# Nanobody design against ribonuclease P protein component

Target, the ribonuclease P protein component of Aeromonas hydrophila subsp. hydrophila: MPTQHTFSRELRLLTPEHFKRVFAEPVRAASPQITLLACPNTLEHPRLGLAVPKKALKRAVWRNRVKRVVRESFRLNQANLPAIDIVVIAKAGVKEMDNEELFKLLEKLWRTLSRRCNG

Starting nanobody, numbered sequentially along the chain: QVQLQESGGGLVQAGGSLRLSCAASGRTSSTYSMGWFRQAPGKEREFVAAISWRDGLTNYADSVKGRFTISRDNAKNTVYLQMNSLKPEDTAVYYCAAASFARRLSYADYWGQGTQVTVSS

Computed backbone of the complex, before any changes:
């Protein structure tokens, strides 16, 4: 089995309480297609939570693609992120972006978020 | 700028307890987290515990979970590390750290000078 077969559980927001902390007073970075919300943590690494609602993307294949791209982008950028819990919220416009455009957008949004969190 | 002053180190027998304090002074309004690192002779500095200034969220190294408790007193701008059931391998210089915004504590902006903890067998 390849060694990258798991997105480590410690890198994930898993519980409603994890999400509630982020939503309380978030730092925000946004585009028309994707909103990032974040708050500080104490874990010496970032964590990722996904909000890809059916209301925004009706087909499961669309939602799964967005989730895969977001997770891969996070994995590639996590070393440069501060100690923040991040919720990624997908909006309807994301279905009109190809993977390359979505990766570029996410890289820009990670940088914006890091600057606003003094990264 | 922020200044950090540790206190409470010393010599203690294995199984004993110590309480470390770290008082922060200066411009503390941008501090998100504070915590403790330790460094034993010939070893790299390692994370011990952290606490969030905003909501009190804590994190502990596996080696100290259940034995050490980090806490804060926001009125005194002070963080405490209660160390119970001490072992000889806890012997180290303990450093307080404070990070602005969401900066990782390992990259903290401010460090104390350290306080020696020695646990005798």
């Amino acid at each position: 089995m390849p060694t990258q077969h798991t997105f480590s559980r410690e890198l994930r927001l898993l519980t409603p309480e994890h999400f509630k902390r982020v939503f309380a007073e978030p730092v925000r970075a946004a585009s028309p297609q994707i909103t990032l919300l974040a708050c500080p943590n104490t874990l010496e690494h970032p964590r990722l939570g996904l909000a890809v609602p059916k209301k925004a993307l009706k087909r499961a294949v669309w939602r799964n693609r967005v989730k895969r791209v977001v997770r891969e982008s996070f994995r590639l950028n996590q070393a440069n992120l501060p100690a923040i819990d991040i919720v990624v919220i997908a909006k309807a416009g994301v279905k009109e972006m190809d993977n390359e455009e979505l990766f570029k957008l996410l890289e820009k949004l990670w940088r914006t978020l890091s600057r606003r969190c003094n990264g | 700028q922020v200044q950090l002053q540790e206190s409470g180190g010393g010599l203690v027998q294995a199984g004993g307890s110590l309480r470390l304090s770290c008082a922060a002074s200066g411009r503390t309004s941008s501090t998100y987290s504070m915590g403790w690192f330790r460094q034993a002779p010939g070893k790299e500095r390692e994370f011990v515990a952290a606490i969030s200034w905003r909501d009190g969220l804590t994190n502990y190294a596996d080696s100290v979970k259940g034995r050490f408790t980090i806490s804060r007193d926001n009125a005194k701008n002070t963080v405490y590390l209660q160390m119970n059931s001490l072992k000889p391998e806890d012997t180290a210089v303990y450093y307080c750290a404070a990070a602005s915004f969401a900066r990782r504590l390992s990259y903290a902006d401010y460090w104390g000078q350290g306080t020696q903890v020695t646990v005798s067998s």

All structures here are modeled, and every effect on binding is a prediction rather than a measurement.

Round 1. Under N to V at position 59, in CDR2, the binder's predicted affinity moves downward. N59 hydrogen-bonds to the backbone of target T42 and rests against T42 and L43. Valine keeps the packing but cannot form the bond, a loss that new contacts elsewhere (binder S52 with target T42, binder A102 with target C117) apparently do not offset.

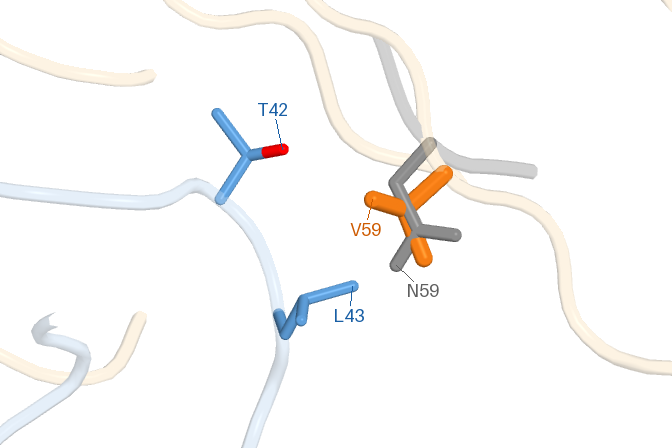
Binder N59 (old side chain, gray) becomes V (new side chain, orange), shown with target T42 and L43 (blue). In every panel, a dashed line is a polar contact in that particular model; some don't hold up in repeat predictions, and the text doesn't count them.

Round 2. S to L at position 52, in CDR2, ties with the working design in predicted binding. Serine only grazes target T42, while the longer leucine reaches target P40. The added nonpolar contact brings no clear benefit, and S52 stays.

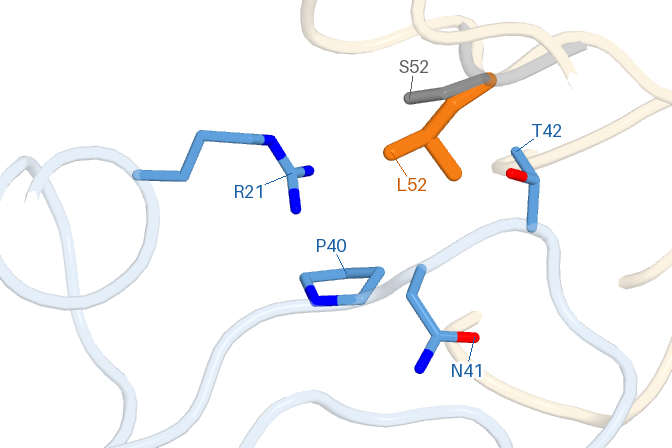
Binder S52 becomes L, near target R21, P40, N41 and T42.

Round 3. The binder bearing F to L at position 101, in CDR3, is predicted to stick less well than the working design. The phenyl ring lies against target N118, whereas leucine finds no lasting partner, perhaps because it has less reach.

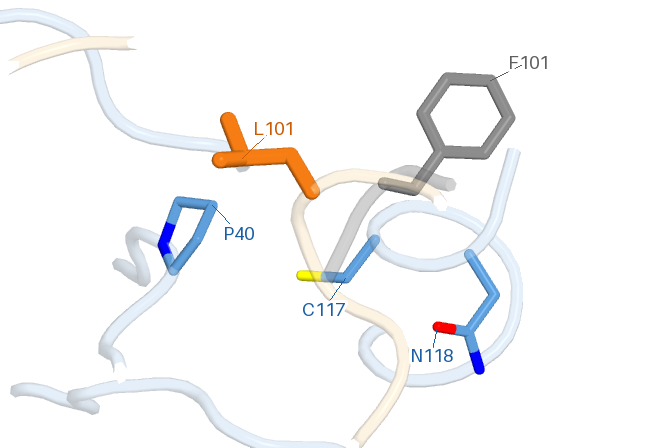
Binder F101 becomes L, with target P40, C117 and N118.

Round 4. Swapped into the working design, R to G at position 104, in CDR3, severely impairs predicted binding. Arginine hydrogen-bonds to the backbone of target E44, Q78 and L81 and presses against E44 and A83. With glycine, the complex cannot be modeled reliably. Removing the side chain gives up both bonding and packing, and may also loosen the loop.

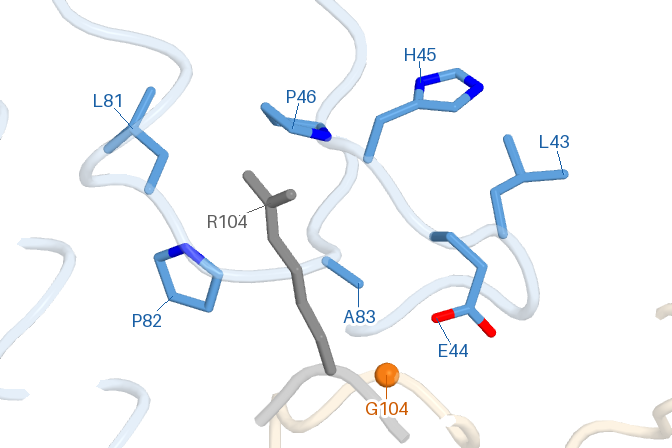
Binder R104 becomes G, with target L43 to P46 and L81 to A83.

Round 5. With N to I at position 59, binding is expected to be reduced. Like valine, isoleucine cannot replace asparagine's hydrogen bond to the target T42 backbone. The variant has no dependable placement on the target, so that explanation remains an inference.

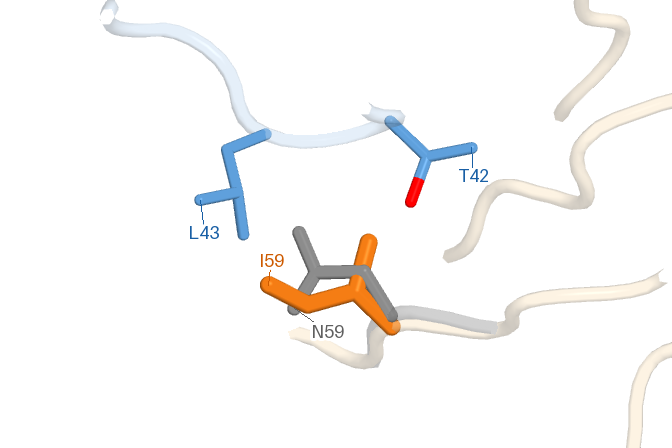
Binder N59 becomes I, beside target T42 and L43.

Round 6. F to W at position 101 seems to leave predicted affinity intact. Tryptophan keeps the contact with target N118, adds packing against C117, and hydrogen-bonds to the C117 backbone, as its ring NH allows. These additions yield no clear gain, so F101 stays.

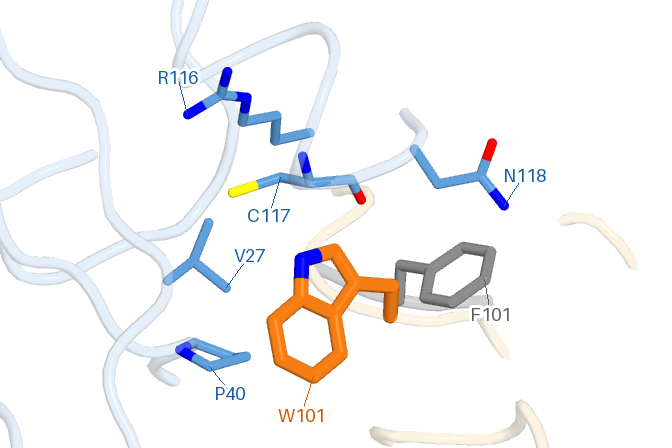
Binder F101 becomes W, with target V27, P40, R116, C117 and N118.

Round 7. Under L to R at position 105, in CDR3, predicted affinity drops sharply. L105 hydrogen-bonds to target E44 through its own backbone, and the arginine variant gives no trustworthy binding geometry. Arginine has the same backbone groups, so the contact alone does not explain the loss. Leucine may help hold the loop in shape.

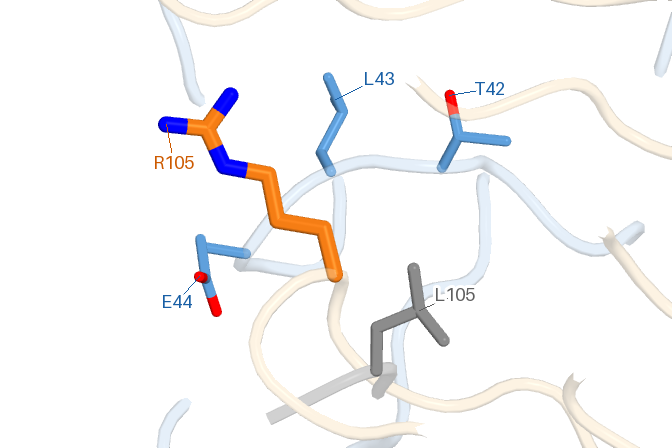
Binder L105 becomes R, near target T42, L43 and E44.

Round 8. D to N at position 55, in CDR2, loses to the working design in predicted binding. D55 forms a salt bridge with R21, on a target helix. Asparagine is similar in size but neutral, and the variant's position on the target is uncertain. The negative charge is probably what matters.

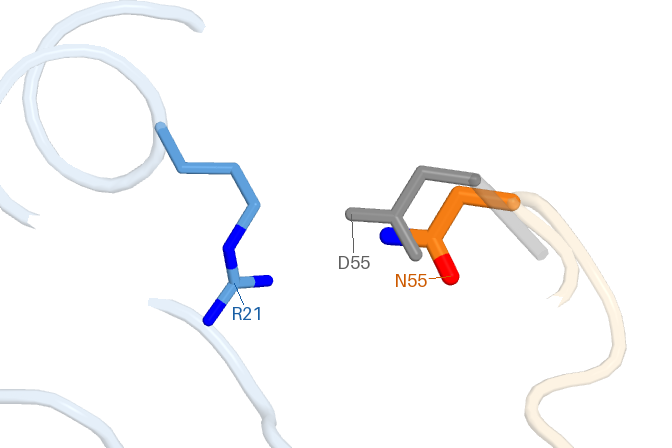
Binder D55 becomes N, opposite target R21.

Round 9. The binder bearing N to L at position 59 is predicted to hold the target less well than the working design. No reliable complex emerges. Leucine is close to asparagine in shape but lacks its amide, so valine, isoleucine and leucine all point to the value of the hydrogen bond with target T42.

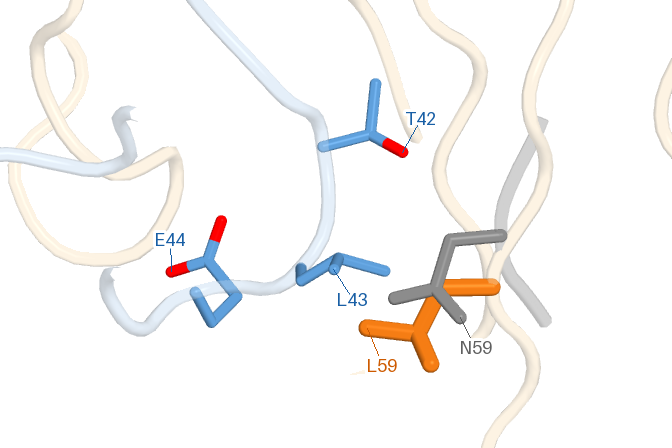
Binder N59 becomes L, beside target T42, L43 and E44.

Round 10. Swapped into the working design, S to G at position 100, in CDR3, boosts predicted binding. Neither residue keeps contact with the target, but the surroundings shift. Binder F101 leaves target N118 and settles against V27, P40 and C117. Binder Y32 loses target P40, and binder A102 loses its backbone hydrogen bond with C117. Glycine's conformational freedom plausibly lets the ring reach a more nonpolar patch. G100 is carried forward.

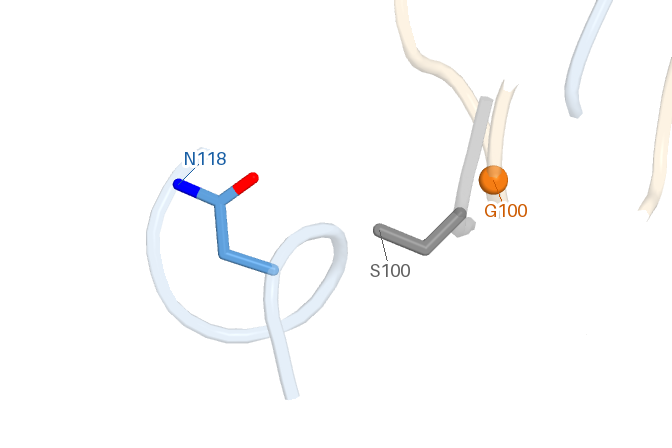
Binder S100 becomes G, shown with target N118.

Round 11. With R to I at position 104, predicted binding is maintained. Arginine's hydrogen bonds to the backbone of target E44, Q78, A79 and L81 disappear, while isoleucine preserves the packing against E44 and A83. Those bonds look dispensable, at least with G100 present. R104 stays.

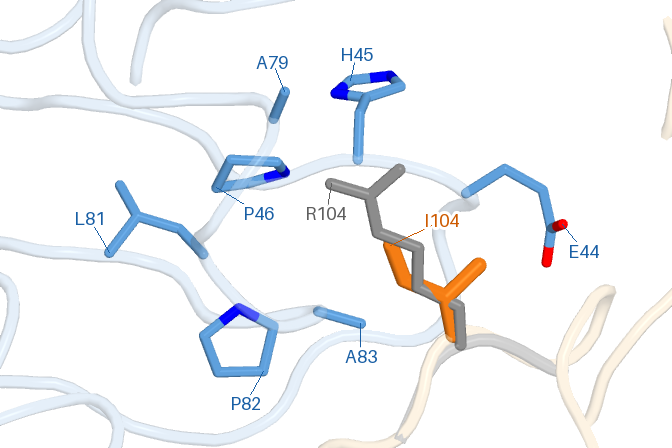
Binder R104 becomes I, among target E44 to P46, A79 and L81 to A83.

Round 12. L to N at position 105 seems to diminish predicted affinity greatly. Leucine's backbone bond to target E44 gives way to a complex that cannot be modeled with confidence. Both a small neutral polar residue and a long charged one now fare badly here, suggesting a structural role for leucine's hydrophobic side chain.

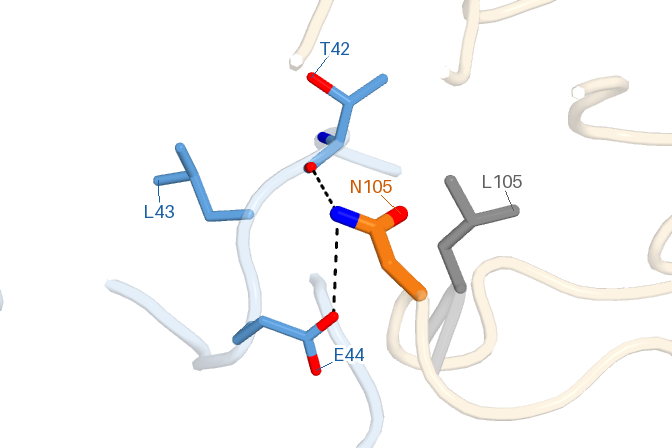
Binder L105 becomes N, near target T42, L43 and E44.

Round 13. Under L to I at position 57, in CDR2, predicted affinity hardly moves. Both isomers lie against target R21 and T42, so this spot appears indifferent to where the side chain branches. L57 stays.

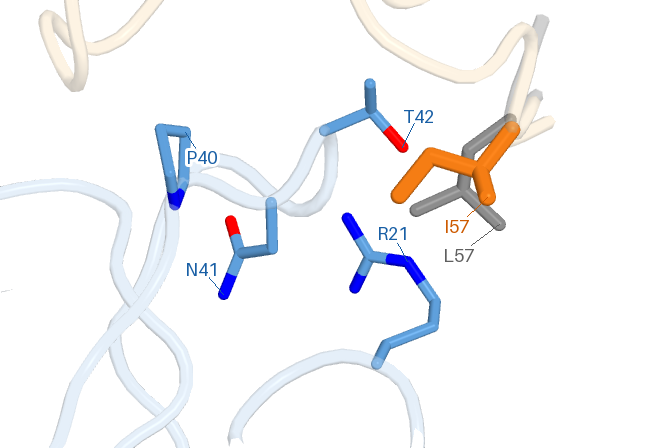
Binder L57 becomes I, with target R21, P40, N41 and T42.

Round 14. S to I at position 33, in CDR1, beats the working design in predicted binding. Serine has no persistent target contact, while isoleucine reaches T42, which binder L57 and N59 already touch. The larger nonpolar group likely fills space around this threonine. I33 joins the working design.

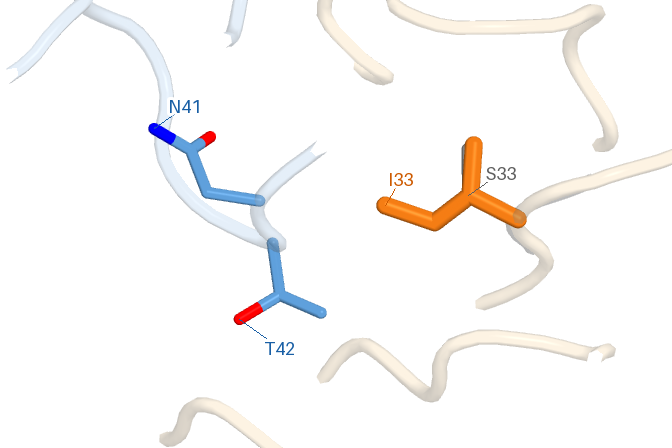
Binder S33 becomes I, next to target N41 and T42.

Round 15. The binder bearing R to P at position 104 is predicted to stick about as well as the working design. Proline gives up the hydrogen bonds to target E44, Q78 and L81 but still nestles against E44 and A83. Together with isoleucine and glycine, this suggests that packing or loop restraint matters more than charge, although glycine was tried on an earlier design. R104 stays.

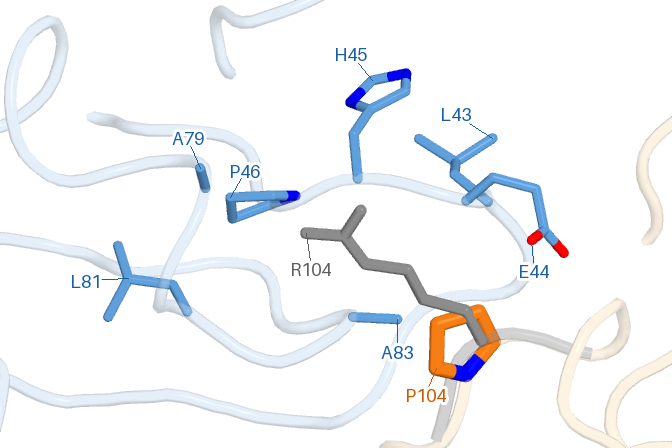
Binder R104 becomes P, among target L43 to P46, A79, L81 and A83.

Round 16. Swapped into the working design, Y to E at position 107, in CDR3, improves predicted binding. Neither side chain steadily touches the target, and binder R104 loses its bond to the target Q78 backbone, so the contacts do not explain the gain. Long-range attraction to this arginine- and lysine-rich target is one possibility. E107 is kept.

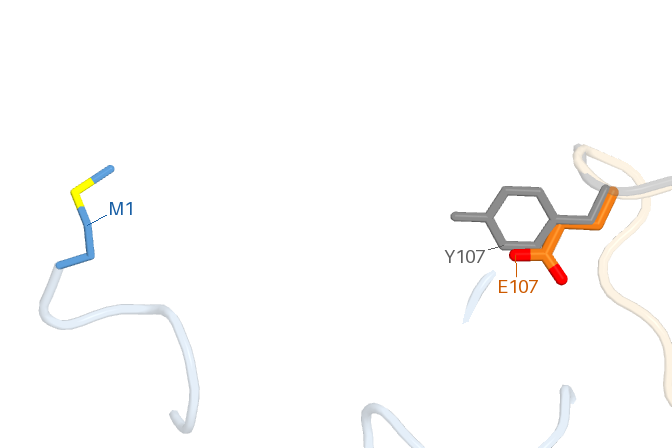
Binder Y107 becomes E, shown with target M1.

Round 17. With F to W at position 101, now in a design carrying I33, G100 and E107, binding is expected to be reduced. Phenylalanine touches target V27, P40 and C117. Tryptophan loses V27, and binder A102 loses its packing against C117. The same change is neutral in round 6, so the bulkier ring probably fits less well in the site that F101 has occupied since round 10.

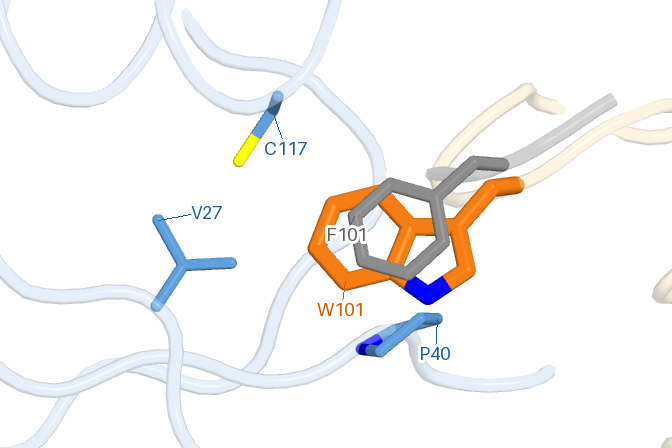
Binder F101 becomes W, with target V27, P40 and C117.

Round 18. T to V at position 31, in CDR1, seems to leave predicted affinity unchanged. Neither residue engages the target, so trading a hydroxyl for a methyl has little to act on. T31 stays.

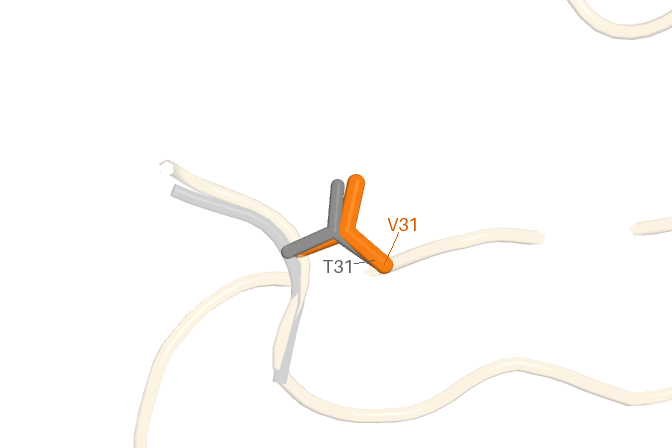
Binder T31 becomes V, with no target residue close enough to draw.

Round 19. Under L to R at position 105, tried on the updated working design, predicted affinity falls steeply. Arginine keeps the backbone bond to target E44, hydrogen-bonds to the backbone of T42 and L43, and leans on L43 and E44. Binder R54 also gains contacts with target R21 and C39, and binder F101 with C39. These gains do not account for the outcome, which again suggests that leucine supports the loop itself.

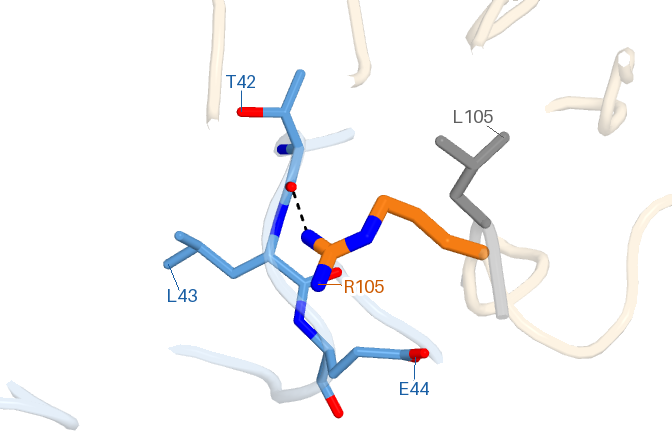
Binder L105 becomes R, with target T42, L43 and E44.

The best design overall comes from round 16 and carries S to I at position 33, S to G at position 100 and Y to E at position 107. It has a confidently modeled interface and is predicted to bind far better than the starting nanobody.

Final sequence: QVQLQESGGGLVQAGGSLRLSCAASGRTSSTYIMGWFRQAPGKEREFVAAISWRDGLTNYADSVKGRFTISRDNAKNTVYLQMNSLKPEDTAVYYCAAAGFARRLSEADYWGQGTQVTVSS

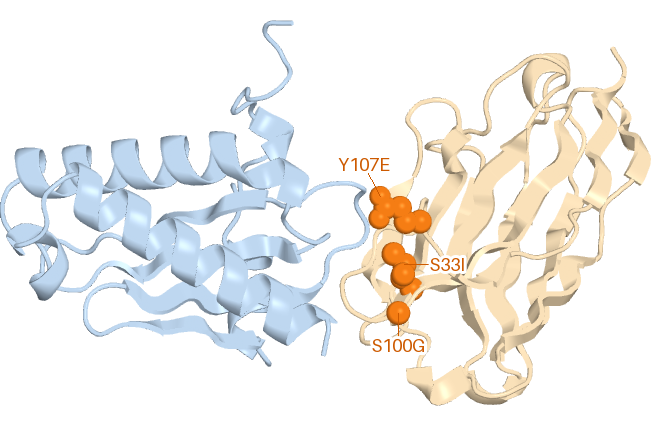
The final complex, with the target pale blue, the binder pale orange and the side chains that differ from the start as orange spheres.

The predictions favor a binder that grips the target's T42 to E44 loop. Around T42, they favor nonpolar side chains at binder positions 33 and 57 and a hydrogen-bonding asparagine at 59. Target E44 is held by the backbones of binder L105 and S106 and by the S106 side chain, while binder A102 pairs backbone to backbone with target A83. Binder position 104 appears to need a side chain that packs against this region, with arginine, isoleucine and proline all serving.

On either side, the predictions favor phenylalanine at binder position 101, preceded by glycine, against target V27, P40 and C117, and a negative charge at binder position 55 facing target R21. Binder R54 also forms a salt bridge with target E25 in the final model, though it is never varied. Glutamate is favored over tyrosine at binder position 107 without a steady contact.

The binder changes to avoid, by these predictions, are arginine or asparagine at 105, glycine at 104, aliphatic residues at 59, loss of the charge at 55, and leucine or, in the later design, tryptophan at 101. Added contacts alone do not ensure better predicted binding.